The target is the phosphocarrier protein HPr from Vallitalea.

Target sequence: MLMKSFIIRAETGLHARPATLFINKSKEFSSEIKVIKNKKEADGKKFLQVLSLGVLKDDLIYLKINGNDEKEAMSALEKLIINNFAV

Starting binder: SLREFLAGLVEALAKGEDIDKVEEKYGGDSKEYKDIFDLLKELLEIDPDYKDTAKESLKEALDDYDDEKETAKLVKKGFKNLVKGAKIEKQ

Predicted complex (target, then binder):
Amino acid sequence: MLMKSFIIRAETGLHARPATLFINKSKEFSSEIKVIKNKKEADGKKFLQVLSLGVLKDDLIYLKINGNDEKEAMSALEKLIINNFAV
Amino acid sequence: SLREFLAGLVEALAKGEDIDKVEEKYGGDSKEYKDIFDLLKELLEIDPDYKDTAKESLKEALDDYDDEKETAKLVKKGFKNLVKGAKIEKQ
């Protein structure tokens, strides 16, 4: 199991195109992916759950990833977040 | 039912049909259906490119459908936040 924190810098937070990119990337991996804001947890492969977190610009989130490809999943999602969802 | 309403919305979005027909069929006095419909309509008026995102979100709600009240809450909150993001993108 891997866990890391990130600050979301996208102007929309995780509410628009960044959410779509995050979800589609997460679905590439077999690992369980959880997105955490404060006390709320969402399945990182579920659009409505992630959207419902209300992640805004400059919010702190945690990624909790557990599975056979957890290292690859964390690396890919970290790259997406650090590049500010510029693909 | 809410399940049938959401399925109708998914079908209309997939076919490129006007979602007003779905509201006419299921609208009645249901506040939950009207709230969801109004949010979806607002989202698509801001940016029609969200059609596929909205469709996939509704399919997800149908796939995970368990409780009508909780499903309605999830869809409403998700769509509210999607509208908020879409407005920021268009500013």

All structures and binding effects described here were predicted by computation, not measured experimentally.

## Round 1: Lys77

The binder's lysine 77, which lay against target Ser52 and near the like-charged Lys40, was changed to isoleucine. The edit was predicted to be neutral for binding and was not kept. Ile77 still touched Ser52, and removing the charge apparently gained little.

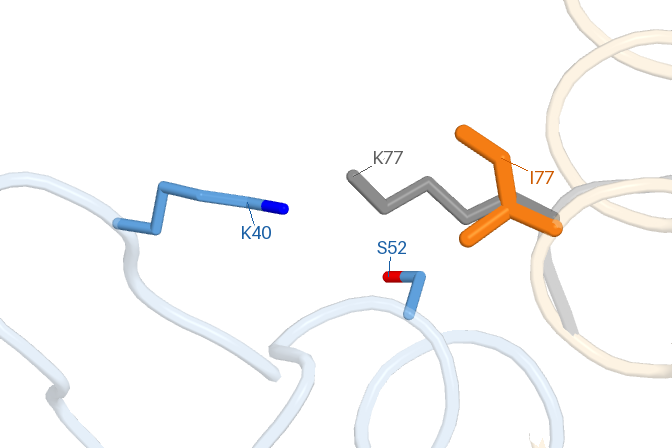
Lysine 77 to isoleucine, with the old side chain gray, the new one orange, and target Lys40 and Ser52 blue. Throughout, dashed lines are the polar contacts of just the one model drawn; the text goes by what most predictions agree on, which may be fewer bonds.

## Round 2: Glu56, Ser57, Glu60, Asn81

This round combined glutamate 56 to glutamine, serine 57 to asparagine, glutamate 60 to tyrosine and asparagine 81 to alanine. Glu56 had no steady partner, Ser57 touched target Leu48, and the others hydrogen-bonded to target backbone: Glu60 at Phe47 and Leu48, Asn81 at Leu51. Versus the baseline, predicted binding was far worse. The variant could not be placed reliably, so its contacts offered no explanation.

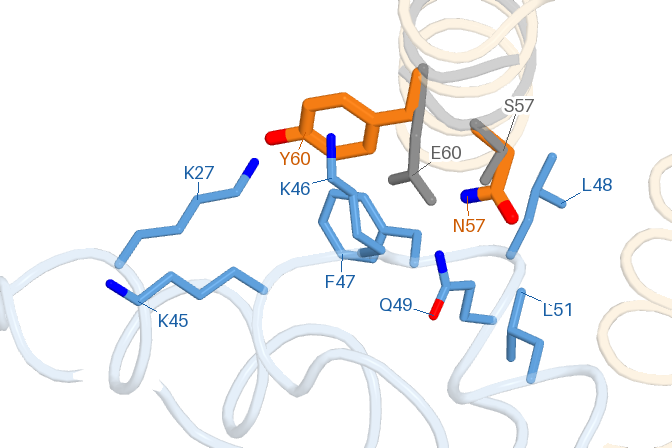
Glutamate 60 to tyrosine and serine 57 to asparagine, overlaid on the earlier pose near target Lys46, Phe47 and Leu48.

## Round 3: Gly85

Glycine 85, in helix 5, grazed target Thr12, His15 and Ala16 and was changed to threonine. This left the binder holding less tightly in the prediction. Thr85 hydrogen-bonded to His15, but binder Ile88 lost target Glu11 and Thr12, suggesting that the added bulk disturbed nearby packing.

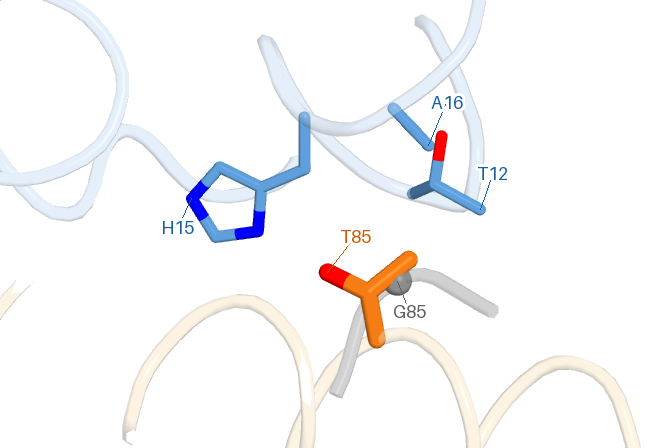
Glycine 85 to threonine, with target Thr12, His15 and Ala16.

## Round 4: Ser57

Serine 57, in helix 4 against target Leu48, became methionine. The variant was predicted to bind better and became the baseline. Met57 reached Leu51 as well as Leu48, probably burying hydrophobic surface that serine was too short to cover.

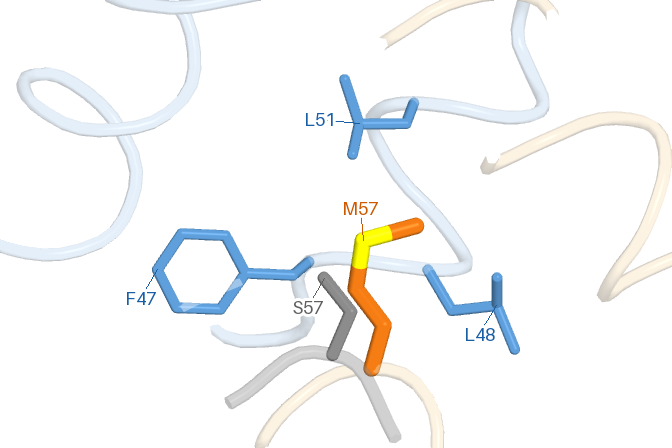
Serine 57 to methionine, with target Phe47, Leu48 and Leu51.

## Round 5: Leu82

Leucine 82, in helix 5 against target Ala16 and Leu51, became methionine. Computed binding was far stronger than the baseline's, and the edit was kept. Met82 had the same partners, while binder Glu56 gained target Phe47 and some contacts elsewhere disappeared. That hardly explained so large a gain; perhaps the flexible, unbranched chain fitted better.

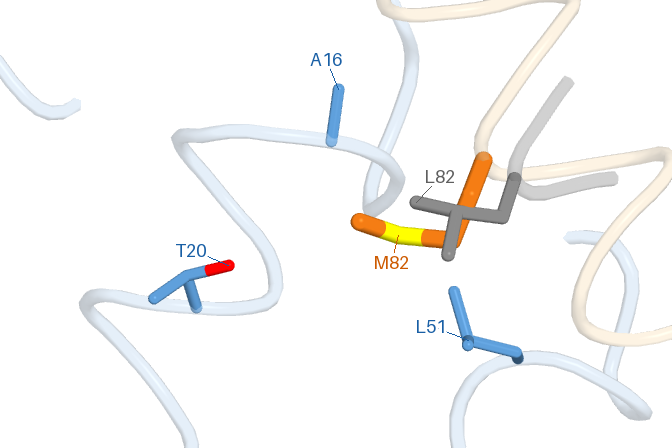
Leucine 82 to methionine, with target Ala16, Thr20 and Leu51.

## Round 6: Ala61, Asn81, Met82, Ala86

The edits were alanine 61 to leucine, asparagine 81 to threonine, methionine 82 to phenylalanine and alanine 86 to valine. On the target, the alanines grazed Leu48 and Ala16 respectively, Asn81 met His15 and Leu51, and Met82 met Ala16 and Leu51. Together the edits were a large predicted setback. Hydrogen bonds to the target backbone at Leu51 and Arg17 vanished, possibly through crowding, though no single edit could be blamed.

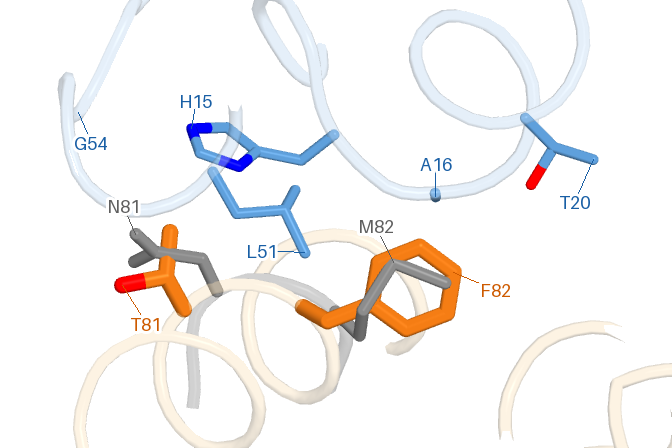
Methionine 82 to phenylalanine and asparagine 81 to threonine, with target His15, Ala16 and Leu51.

## Round 7: Glu89

Glutamate 89, which touched target Thr12 and hydrogen-bonded to the Arg17 backbone, became valine. Against the baseline, modelled binding was far worse. Val89 only brushed Thr12, and binder Tyr50 also lost its bond to Arg17. A carboxylate likely suited the exposed backbone amides at the start of this target helix.

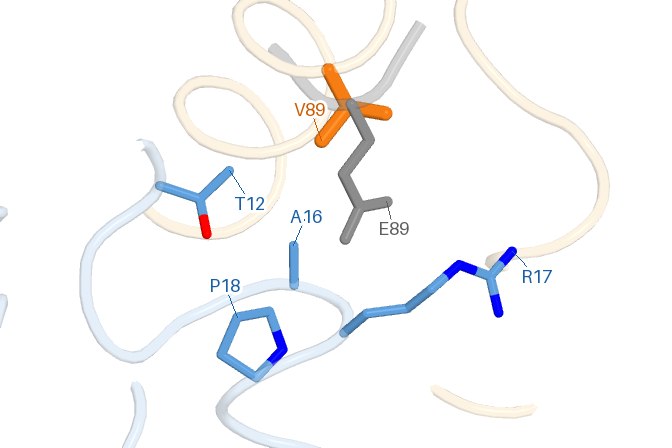
Glutamate 89 to valine, with target Thr12, Ala16 and Arg17.

## Round 8: Leu74

Leucine 74, resting on target Leu48, became methionine. The binder was expected to hold about as tightly as before, so leucine stayed. Met74 also reached target Gln49, but touching that polar residue seemingly added little.

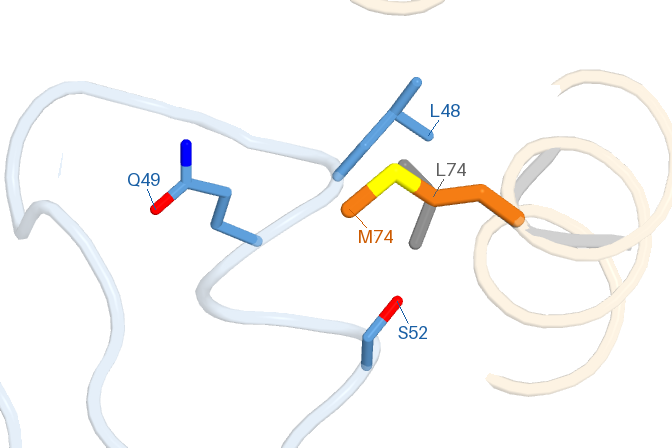
Leucine 74 to methionine, with target Leu48, Gln49 and Ser52.

## Round 9: Asn81

Asparagine 81, which touched target His15 and hydrogen-bonded to the Leu51 backbone, became lysine. The variant bound about equally in the prediction and was set aside. Lys81 kept His15 and exchanged the hydrogen bond for packing against Leu51, plausibly an even trade.

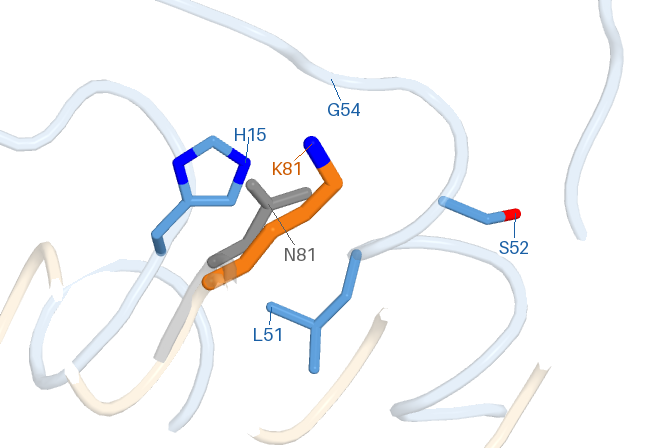
Asparagine 81 to lysine, with target His15, Leu51 and Ser52.

## Round 10: Glu4, Asp18, Gly78, Asn81

Asparagine 81 to lysine returned alongside glutamate 4 to alanine, aspartate 18 to serine and glycine 78 to serine. Asn81 met target His15 and Leu51, Gly78 grazed Leu48 and Leu51, and the acidic residues had no steady partners. Predicted binding was stronger than the baseline's, and all four edits were carried forward.

Lys81 now both lay against Leu51 and bonded to its backbone. Binder Tyr65 gained Leu48, while binder Lys77 left target Lys40 and Ser52. Since lysine alone had been neutral, the gain presumably needed at least one of the other edits.

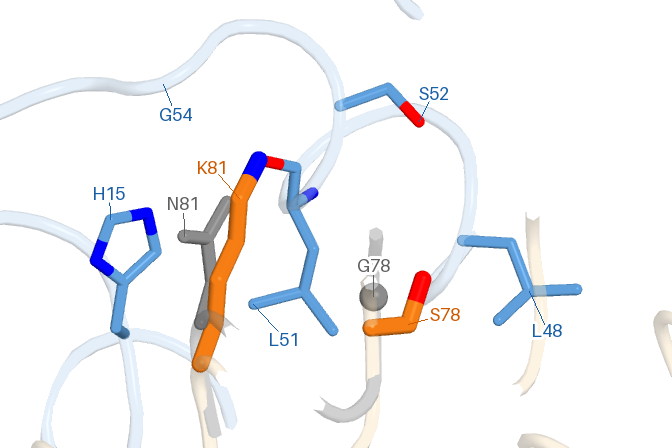
Asparagine 81 to lysine and glycine 78 to serine, with target His15, Leu48 and Leu51.

## Round 11: Glu56, Tyr65, Met82, Gly85

This round combined glutamate 56 to arginine, tyrosine 65 to phenylalanine, methionine 82 to tyrosine and glycine 85 to alanine. On the target, Glu56 formed a salt bridge with Lys27, Tyr65 touched Leu48, Met82 met Ala16 and Leu51, and Gly85 skimmed Thr12 and Ala16. The set was a large setback for computed binding. Arg56 and Tyr82 made new hydrogen bonds, but these were perhaps outweighed by losing the salt bridge and the bonds from binder Tyr50 and Lys81 to target backbone.

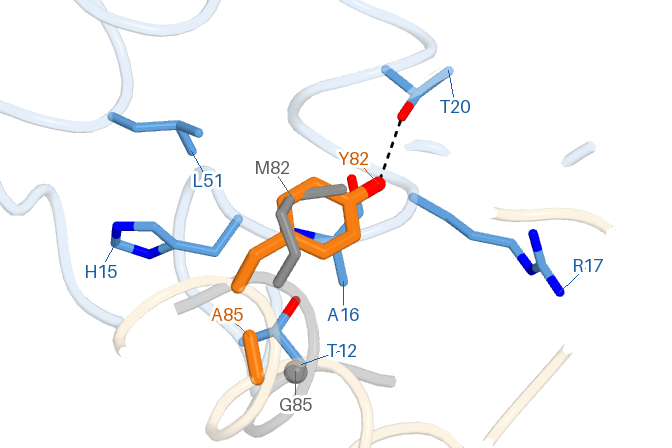
Methionine 82 to tyrosine and glycine 85 to alanine, with target Thr12, His15, Ala16 and Thr20.

## Round 12: Met57

Methionine 57, by now against target Phe47, Leu48 and Leu51, was reverted to serine. Versus the baseline, the reversion was predicted to bind far worse. Ser57 reached only Leu48, and binder Lys81 and Met82 also lost packing, suggesting that methionine supported the surrounding interface.

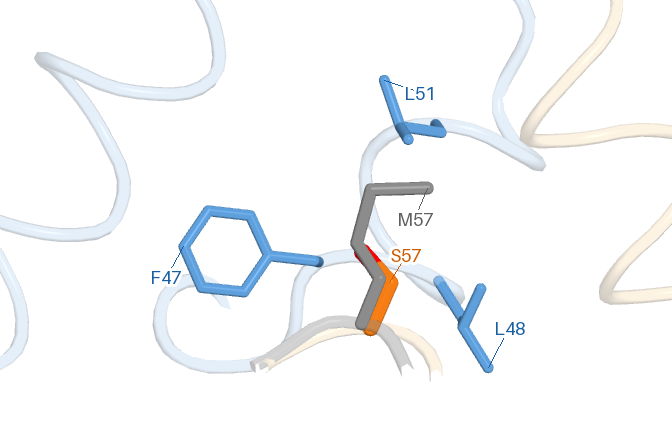
Methionine 57 to serine, with target Phe47, Leu48 and Leu51.

## Round 13: Met57, Glu60, Tyr65, Gly85

The edits were methionine 57 to leucine, glutamate 60 to histidine, tyrosine 65 to phenylalanine and glycine 85 to glutamate. Met57 and Tyr65 shared target Leu48, Glu60 bonded to the backbone from Phe47 to Gln49, and Gly85 skimmed Thr12 and Ala16. The changes left modelled binding far weaker. The binder shifted, His60 lacked those backbone bonds, and Leu57 touched only Phe47. Any of these could have contributed.

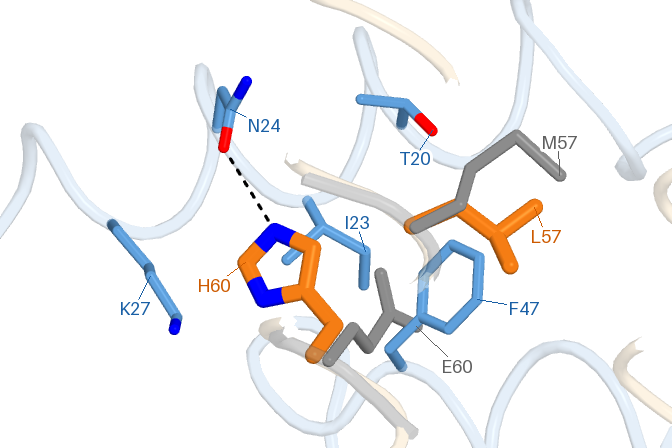
Glutamate 60 to histidine and methionine 57 to leucine near target Ile23, Asn24 and Phe47, with the old binder overlaid on the new pose.

## Round 14: Thr53

Threonine 53, which hydrogen-bonded to target Thr20 and touched Phe47, became methionine. The variant was predicted to bind worse. Met53 touched both residues without the hydrogen bond, so a small hydroxyl probably suited this spot better than hydrophobic bulk.

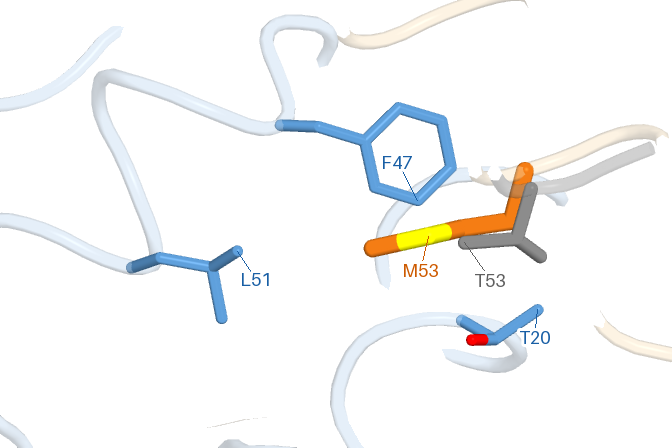
Threonine 53 to methionine, with target Thr20, Phe47 and Leu51.

## Round 15: Met82

Methionine 82, against target Ala16 and Leu51, became arginine. Computed binding was far weaker than the baseline's. No dependable arrangement of the complex emerged, but burying a charge against nonpolar residues would likely be costly.

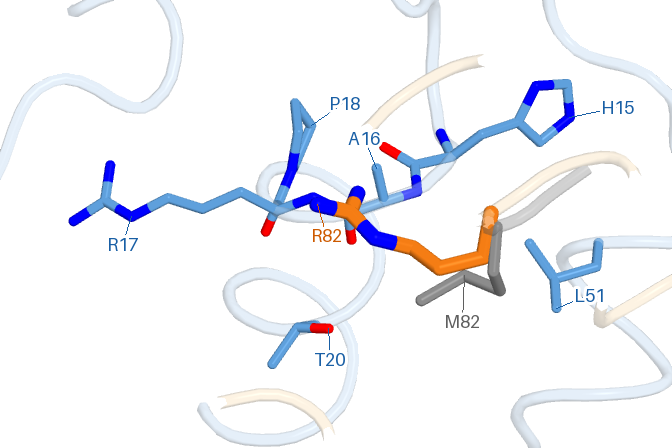
Methionine 82 to arginine, overlaid on the earlier pose near target Ala16, Arg17 and Leu51.

## Round 16: Glu60

Glutamate 60, hydrogen-bonded to the backbone of target Phe47, Leu48 and Gln49, was changed to histidine on its own. The edit was a large predicted setback. The binder shifted, His60 settled against target Ile23, Lys27 and Phe47, and binder Tyr50 and Thr53 lost their hydrogen bonds. Glutamate had probably anchored the pose by capping the start of that target helix.

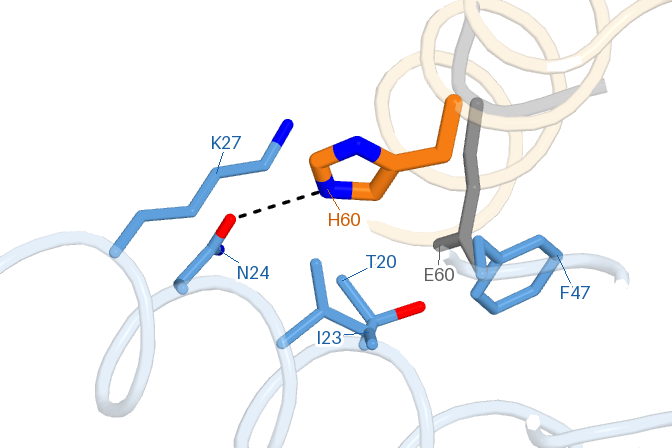
Glutamate 60 to histidine near target Ile23, Lys27 and Phe47, with the old binder overlaid on the new pose.

## What the predictions favored

The best design came from round 10 and was predicted to bind far better than the start. It carried serine 57 to methionine, leucine 82 to methionine, glutamate 4 to alanine, aspartate 18 to serine, glycine 78 to serine and asparagine 81 to lysine.

Final binder: SLRAFLAGLVEALAKGESIDKVEEKYGGDSKEYKDIFDLLKELLEIDPDYKDTAKEMLKEALDDYDDEKETAKLVKKSFKKMVKGAKIEKQ

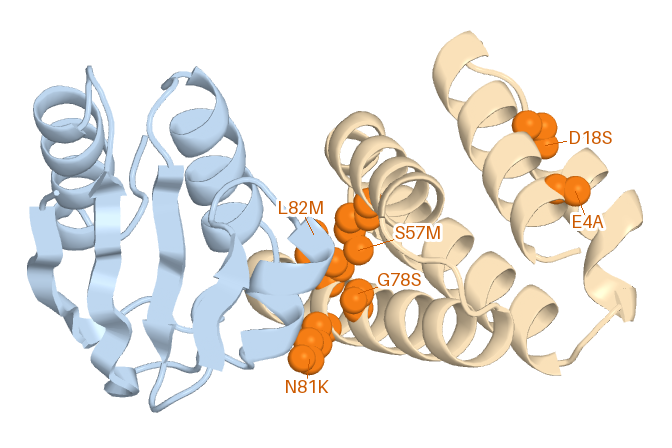
The final complex, with the target pale blue, the binder pale orange and the changed side chains as orange spheres.

The predictions favored flexible hydrophobic side chains at binder positions 57 and 82, where methionines covered target Phe47, Leu48, Leu51 and Ala16. Around that patch they favored polar anchors: glutamates at 60 and 89 for the backbone at the starts of target helices, and threonine at 53 for target Thr20. Binder Tyr50 also bonded to the Arg17 backbone, and Glu56 and Asp64 paired with target Lys27 and Lys46, though none of these three was edited alone.

Binder positions 74, 77 and 81 tolerated the single edits tried. The predictions argued against replacing the polar anchors and against serine at 57, arginine at 82 or threonine in place of Gly85. Aromatic residues at 82 also fared poorly, but were seen only alongside other edits.